User: The target is a phosphatidic acid phosphatase type 2/haloperoxidase domain-containing protein from a viral metagenome.

Target sequence: MNNCTNLIEKLIYKLGKYGPIILLLYSLFLLWNNENLFFYYTIGIFVNSLLNLILKGILQHPRPSEDPKEFELALKNGKRFIFKDGIIPHDIFGMPSGHTQSAVFSSVYIYLSLRQVKVFVFYLVISLITIYQRIKYNYHTLLQTIIGGIIGIMFAYYVYYLAQEKITGSIREKPDDFAPI

Starting minibinder: SEQDEILDIVAELAEPVIEAELKARGLSPDDDVDVLLIKMQIFKVIVKVLKARKKAKKKKKKKS

In silico complex, binder last:
Amino acid sequence: MNNCTNLIEKLIYKLGKYGPIILLLYSLFLLWNNENLFFYYTIGIFVNSLLNLILKGILQHPRPSEDPKEFELALKNGKRFIFKDGIIPHDIFGMPSGHTQSAVFSSVYIYLSLRQVKVFVFYLVISLITIYQRIKYNYHTLLQTIIGGIIGIMFAYYVYYLAQEKITGSIREKPDDFAPI
Amino acid sequence: SEQDEILDIVAELAEPVIEAELKARGLSPDDDVDVLLIKMQIFKVIVKVLKARKKAKKKKKKKS
Repeated sequence: MNNCTNLIEKLIYKLGKYGPIILLLYSLFLLWNNENLFFYYTIGIFVNSLLNLILKGILQHPRPSEDPKEFELALKNGKRFIFKDGIIPHDIFGMPSGHTQSAVFSSVYIYLSLRQVKVFVFYLVISLITIYQRIKYNYHTLLQTIIGGIIGIMFAYYVYYLAQEKITGSIREKPDDFAPI
Repeated sequence: SEQDEILDIVAELAEPVIEAELKARGLSPDDDVDVLLIKMQIFKVIVKVLKARKKAKKKKKKKS
């Protein structure tokens, strides 16, 4: 009983932690033969991570695990990234949730790109496991994950719109002779 | 060999047991930076792939 429970908990932890990477790699695979969607996804997922870092810096909301006194001291000294667990720095800001923002971005962008419900369900399952892991291990509040999801949705639509505008708004004169590959 | 490399990676990931002990002090380890670094490495690889695709397209157009 305990060995089974521990294995399941470790699996859920790993799937939640690496959920955004799993979805990123699968997204690249699914988009491989559509150069325009692939290019904009690549730029979009990277810029989505920069957007998360910027928003965290603007909002300056503590993670639920932060001690209020330590947080205020770190903020006063301009120390956003702190070594709490050895060599990996800790970002003291928790809003929006980076994992949620990334997983939801991929889910929406890929659904818009492929319109395949089965693929979307897989992305939602991984996203929910990710959200669960973030909340269970006290990385984020529910609100922080909700805001992350909202930003992920909005940015996915924006990047997809840019990808579609390039297809329809191109100045090159190819459509008259267009043939499928 | 390959199994040994996998075991080394798994052993490195076994440190979450130590994290659970640190969690009791009200401090949670944050692995957002770890995931961000992985994304950066993936991005570097994809940039190289995109550049290679563009170069191959130019070479096909020039071959006449």

Model: All structures and binding effects here are computed estimates, untested by experiment.

User: Does mutating the binder's arginine 25 to methionine leave binding intact?

Model: No, it is predicted to impair binding. Arg25, in the first helix, has no stable target contact, yet with methionine the binder cannot be placed reliably. The contacts don't explain why. The starting design remains the reference for comparison.

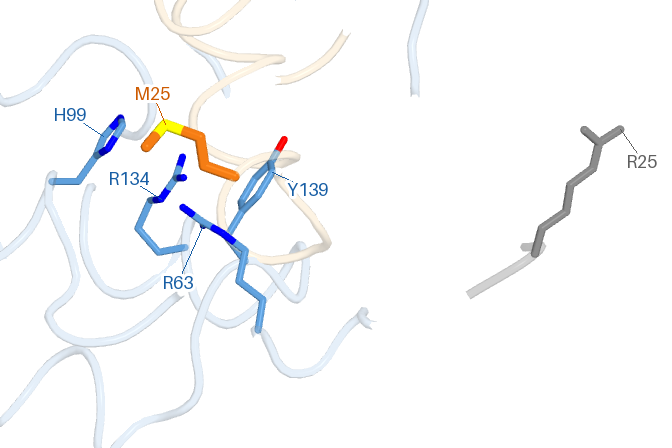
Arginine 25 to methionine, overlaid on the reference pose near target Arg63 and Arg134, with the old side chain gray, the new orange and target residues blue. In every panel, a dashed line is a polar contact in that particular model; the text goes by what most predictions agree on, which may be fewer bonds.

User: Tell me what glutamate 12 to proline plus aspartate 30 to glutamate does to affinity.

Model: It raises predicted affinity, and this design becomes the reference. Position 12, in the first helix, has no lasting target contact either way. In the loop, Asp30 meets target His90, Asp91 and Arg134, whereas the longer Glu30 forms a salt bridge with target Arg63. The binder shifts, bringing its Glu2 to target Lys166 and its Gln3 to target Asn36. Neither mutation can be credited alone.

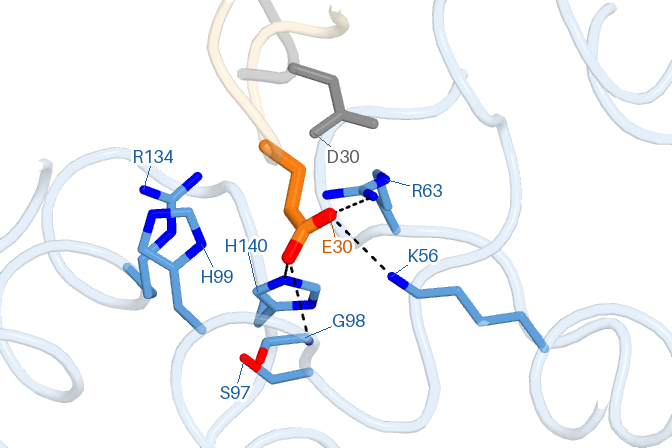
Aspartate 30 to glutamate, with target Arg63, His99 and Arg134.

User: Serine 28 to glutamine with aspartate 34 to phenylalanine: good idea or bad idea for binding?

Model: Bad idea; predicted binding drops sharply, and no dependable pose emerges. Both sit in the loop. Ser28 only grazes the target, but Asp34 forms a salt bridge with target Lys17 and a hydrogen bond with target Tyr18. Phenylalanine's side chain can make neither, which may contribute.

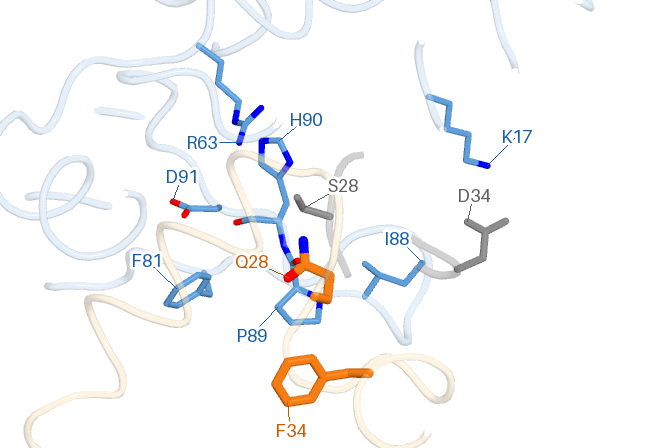
Aspartate 34 to phenylalanine and serine 28 to glutamine, overlaid on the reference pose near target Lys17, Ile88 and Asp91.

User: Does binding survive glutamate 21 to leucine, valine 35 to leucine and lysine 39 to glycine?

Model: It weakens in the prediction, and the binder's placement becomes uncertain. In the reference, Glu21 of the first helix rests against target Leu53. In the second helix, Val35 and Lys39 both touch target Ile21, and Lys39 hydrogen-bonds to target Ser49. Glycine removes that side chain and tends to destabilize helices, making it a plausible but unproven culprit.

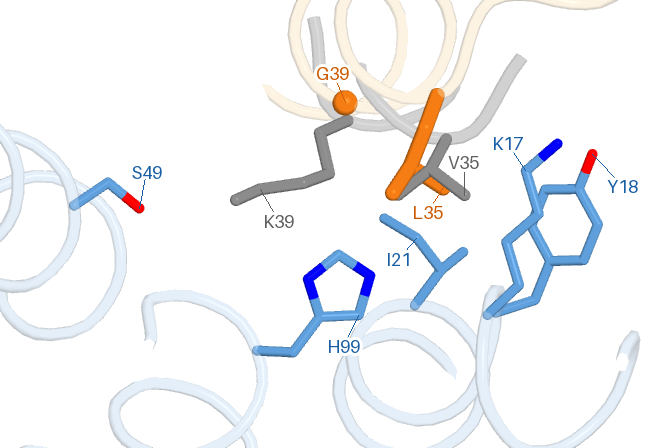
Valine 35 to leucine and lysine 39 to glycine, with target Tyr18, Ile21 and Ser49.

User: What happens to affinity with arginine 25 to isoleucine, aspartate 34 to glutamine and phenylalanine 43 to tyrosine?

Model: Predicted affinity falls steeply, with no trustworthy pose. Arg25 only brushes target Ile88. Gln34 lacks the charge that pairs Asp34 with target Lys17, and Tyr43 adds a hydroxyl to a second-helix ring lying against the target's nonpolar Ile45 and Phe46. Any of these changes could be responsible.

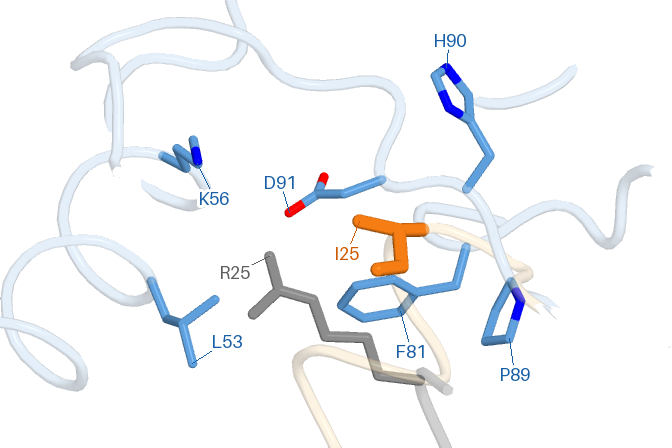
Arginine 25 to isoleucine, overlaid on the reference pose near target Phe81 and Pro89.

User: Is glutamine 3 to arginine a good idea or a bad one?

Model: A bad one here; predicted binding is much weaker. Gln3, near the start of the first helix, hydrogen-bonds to target Asn36 and touches target Phe39. The longer, charged arginine may not fit this arrangement, but without a reliable pose that is a guess.

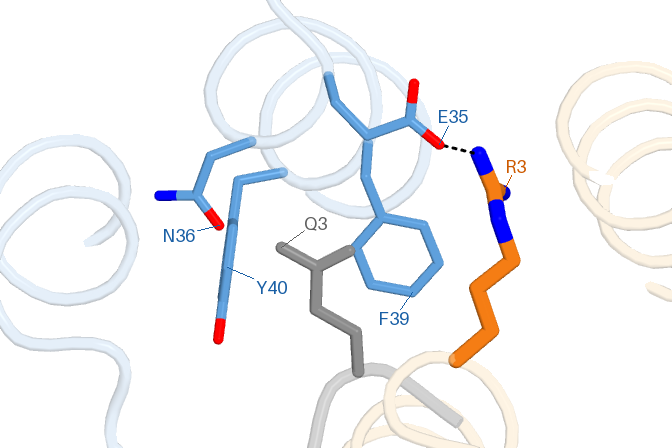
Glutamine 3 to arginine, with target Glu35, Asn36, Phe39 and Tyr40.

User: Does lysine 39 to glutamate leave binding intact?

Model: Yes, and it improves predicted binding, making this the reference. Glu39 keeps lysine's contacts with target Ile21 and Ser49, and adds contact with target Leu24 and a hydrogen bond to target Ser102. A carboxylate can accept hydrogen bonds from both serines, which probably suits this site. The binder shifts, gaining contacts with target Phe81 and Pro89 while its Asp32 and Asp34 lose salt bridges.

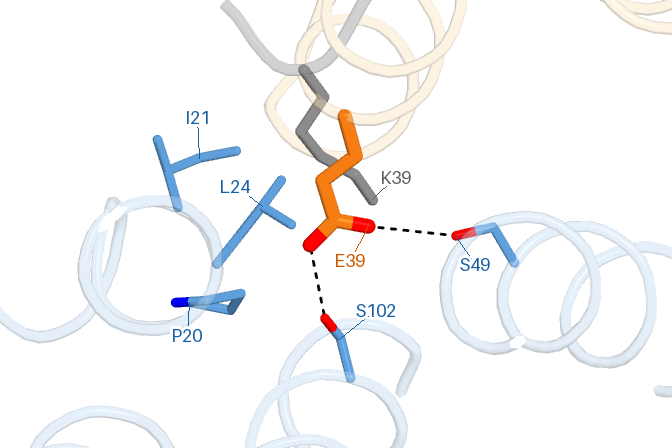
Lysine 39 to glutamate, with target Ile21, Leu24, Ser49 and Ser102.

User: Tell me what glutamine 3 to arginine, valine 35 to leucine and leucine 36 to glutamine do together.

Model: They raise predicted affinity greatly, and all carry into the new reference. Arg3 trades the hydrogen bond with target Asn36 for one to the backbone of target Glu35, staying against Phe39 and Tyr40. Leu35 leaves target Lys17 and Tyr18 for Pro20, keeping Ile21 and His99. Gln36, also in the second helix, retains leucine's contacts with target Ser49 and Leu53, while its amide adds a hydrogen bond to target Asn52. No single mutation gets the credit. Arg3 alone fares poorly in the earlier background, so its effect seems to depend on context.

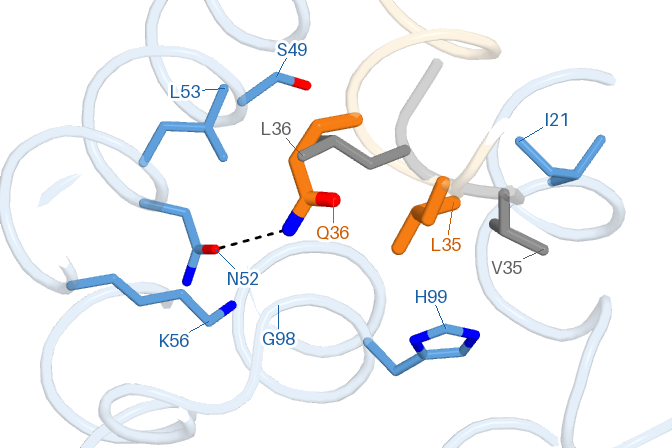
Valine 35 to leucine and leucine 36 to glutamine, with target Ile21, Asn52, Leu53 and His99.

User: Isoleucine 38 to valine: good idea or bad idea?

Model: Neither, really. Predicted binding holds about steady, and the reference keeps Ile38. Both side chains reach target Ile21 from the second helix, so isoleucine's extra carbon appears to add little.

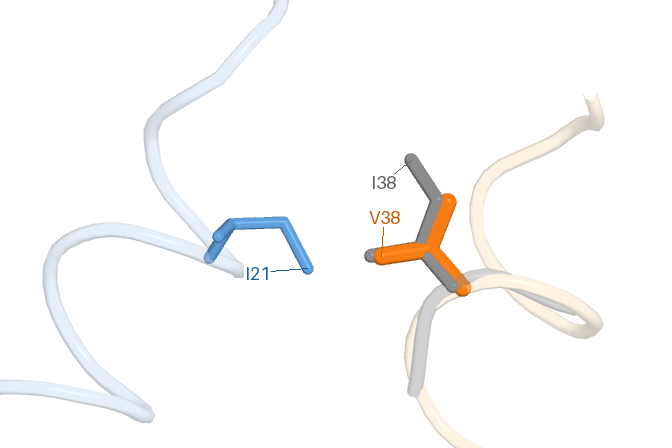
Isoleucine 38 to valine, beside target Ile21.

User: Is binding preserved with glutamate 21 to glutamine, leucine 27 to phenylalanine and arginine 53 to asparagine?

Model: No, it is predicted to suffer badly. Glu21 loses target Leu53, and the loop's Leu27 loses target Pro89. Arg53, late in the second helix, hydrogen-bonds to the backbone of target Trp32 and lies along Glu35 and Phe38, a reach asparagine probably lacks. The binder shifts and none of the replacements holds a target contact, so the cause is hard to assign.

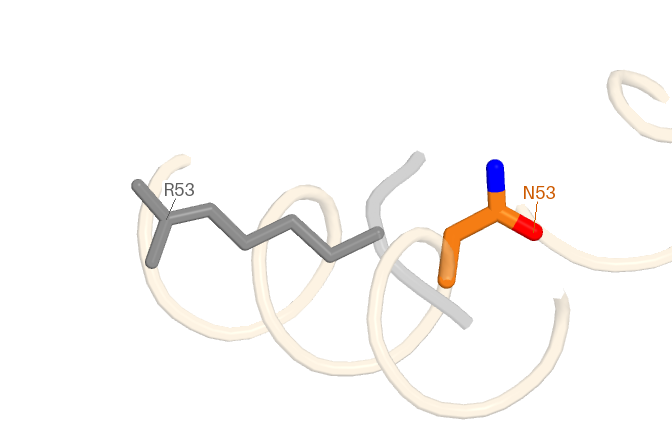
Arginine 53 to asparagine, with the reference binder overlaid on the variant's pose and no target residue near enough to draw.

User: What do arginine 25 to methionine and valine 33 to aspartate do to affinity?

Model: They lower it substantially in the prediction. Arg25 now lies against target Phe81 and Pro89, and methionine keeps only Phe81. The loop's Val33 skims target Ile88, while aspartate finds no stable partner. First-helix contacts with target Ile43, Phe46 and Leu53 also go, suggesting a disturbance beyond the mutated sites.

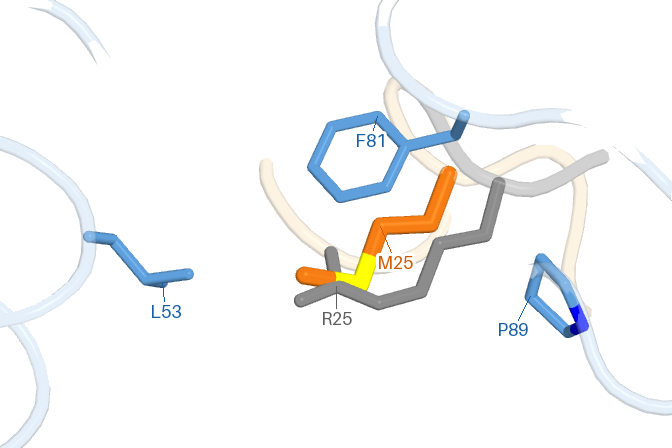
Arginine 25 to methionine, with target Leu53, Phe81 and Pro89.

User: Good idea or bad idea: phenylalanine 43 to tryptophan?

Model: Bad idea; modeled binding drops a long way. Tryptophan touches the same target residues, Thr42, Ile43 and Phe46. However, the binder's Met40 loses target Phe46 and Ser49, and its Glu39 swaps target Leu24 for Ile21. The larger ring may disturb the fit of its neighbors.

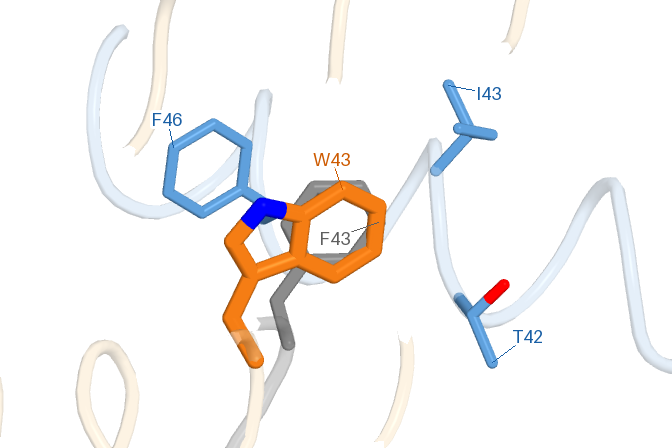
Phenylalanine 43 to tryptophan, with target Thr42, Ile43 and Phe46.

User: Do isoleucine 6 to valine and leucine 7 to valine leave binding intact?

Model: No, they severely impair predicted binding. Ile6 nestles against target Phe39, Tyr40 and Ile43, and Leu7 against target Phe39. Neither valine keeps a contact, the binder shifts, and its Arg3 loses its hold too. This end of the first helix may need longer nonpolar side chains to reach the aromatic patch.

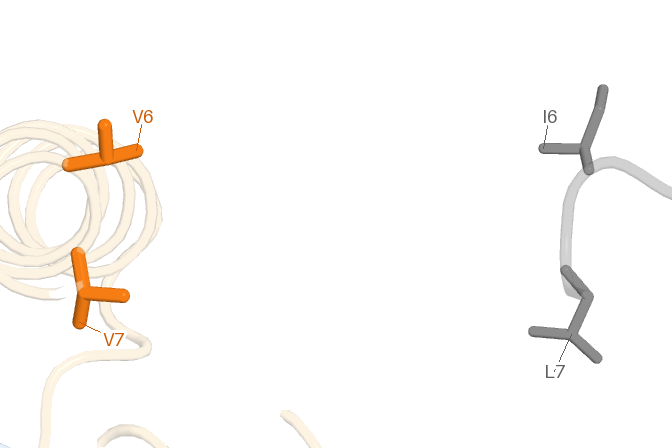
Isoleucine 6 and leucine 7 to valine, with the reference binder overlaid on the variant's pose and no target residue near enough to draw.

User: Tell me how glutamate 21 to proline with arginine 25 to leucine affects affinity.

Model: Predicted affinity is far lower. Position 21 loses target Leu53, and position 25 loses target Phe81 and Pro89. The pose changes, and the binder's Val17, Ala24 and Leu27 lose contacts too. Proline may distort the helix here, though its effect cannot be separated from leucine's.

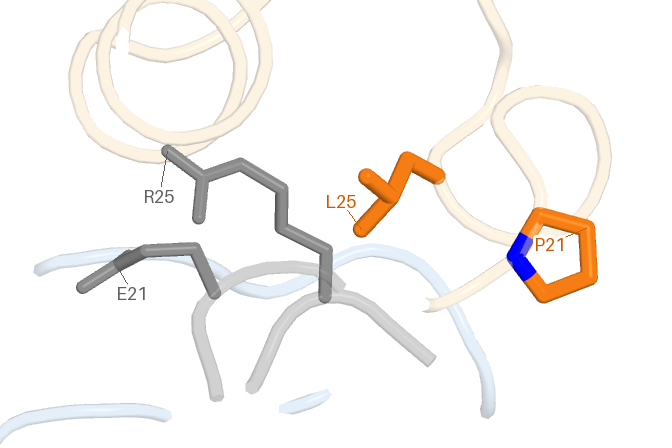
Arginine 25 to leucine and glutamate 21 to proline, with the reference binder overlaid on the variant's pose and no target residue near enough to draw.

User: Arginine 3 to glutamine with glutamine 36 to asparagine: good or bad for binding?

Model: Bad; predicted binding drops. Gln3 hydrogen-bonds to target Asn36 again but gives up target Glu35 and Tyr40. Asn36 on the binder keeps target Leu53 while losing Ser49 and the hydrogen bond to Asn52, perhaps because its amide sits one carbon closer to the backbone. Either change could account for the decline.

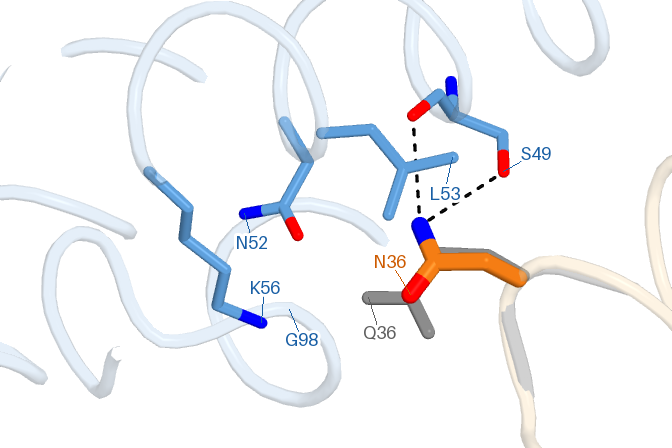
Glutamine 36 to asparagine, with target Ser49, Asn52 and Leu53.

User: Does binding hold up with glutamate 2 to valine and arginine 53 to tyrosine?

Model: No, it is predicted to be much weaker. Glu2 hardly reaches target Tyr40, and Val2 touches target Lys166 instead. Tyr53 hydrogen-bonds to target Glu35 but loses arginine's contacts with target Trp32 and Phe38, and the binder's Val49 also leaves Trp32. A loosened second-helix end is a possible explanation.

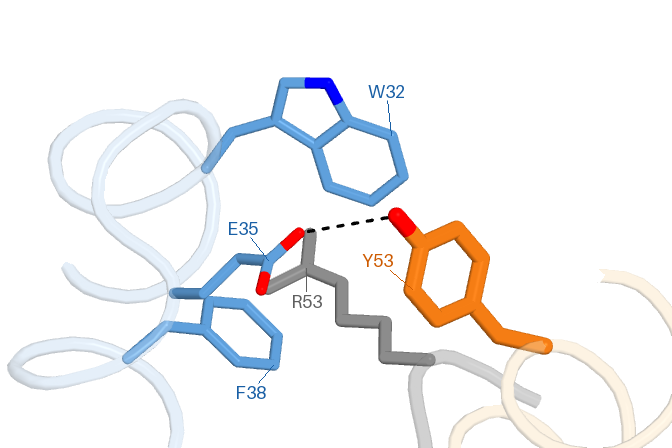
Arginine 53 to tyrosine, with target Trp32, Glu35 and Phe38.

User: What does glutamate 39 to glutamine do to affinity?

Model: It lowers predicted affinity markedly. Gln39 still hydrogen-bonds to target Ser49 and Ser102 but loses Leu24. The binder shifts, drawing its Arg3 and Ile6 off target Tyr40. With both lysine and glutamine faring worse than glutamate, the negative charge may matter, although the contacts alone don't establish why.

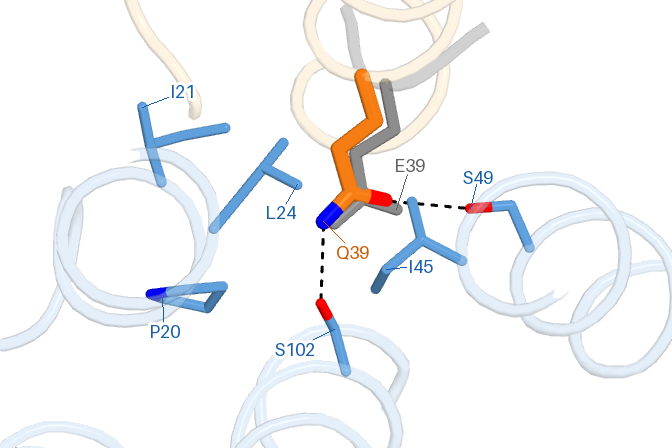
Glutamate 39 to glutamine, with target Leu24, Ser49 and Ser102.

User: Which design is best overall, and what does this target want?

Model: The best is the current reference, with a confidently modeled interface and predicted binding far better than the start. It carries Arg3, Pro12, Glu30, Leu35, Gln36 and Glu39.

Final sequence: SERDEILDIVAPLAEPVIEAELKARGLSPEDDVDLQLIEMQIFKVIVKVLKARKKAKKKKKKKS

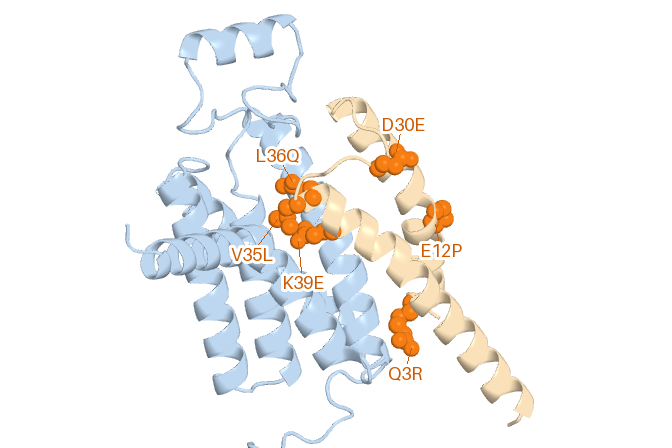
The final complex, with the target pale blue, the binder pale orange and side chains that differ from the start as orange spheres.

The predictions favor a broad nonpolar surface across both binder helices. Ile6, Leu7, Val10, Met40, Phe43, Ile46 and Leu50 cover the target's patch around Phe38, Phe39, Ile43 and Phe46. Binder Leu35 and Ile38 meet target Ile21, and valine serves about equally at 38.

They also favor well-placed polar groups, most clearly the binder's Glu39 at target Ser49 and Ser102. Evidence from combined mutations supports Gln36 reaching target Asn52, Arg3 and Arg53 reaching the target backbone at Glu35 and Trp32, and Arg25 lying against target Phe81 and Pro89.

On the binder, the predictions argue against removing the negative charge at 39, enlarging Phe43 to tryptophan, shortening 6 and 7 together, and replacing Arg25 or Arg53.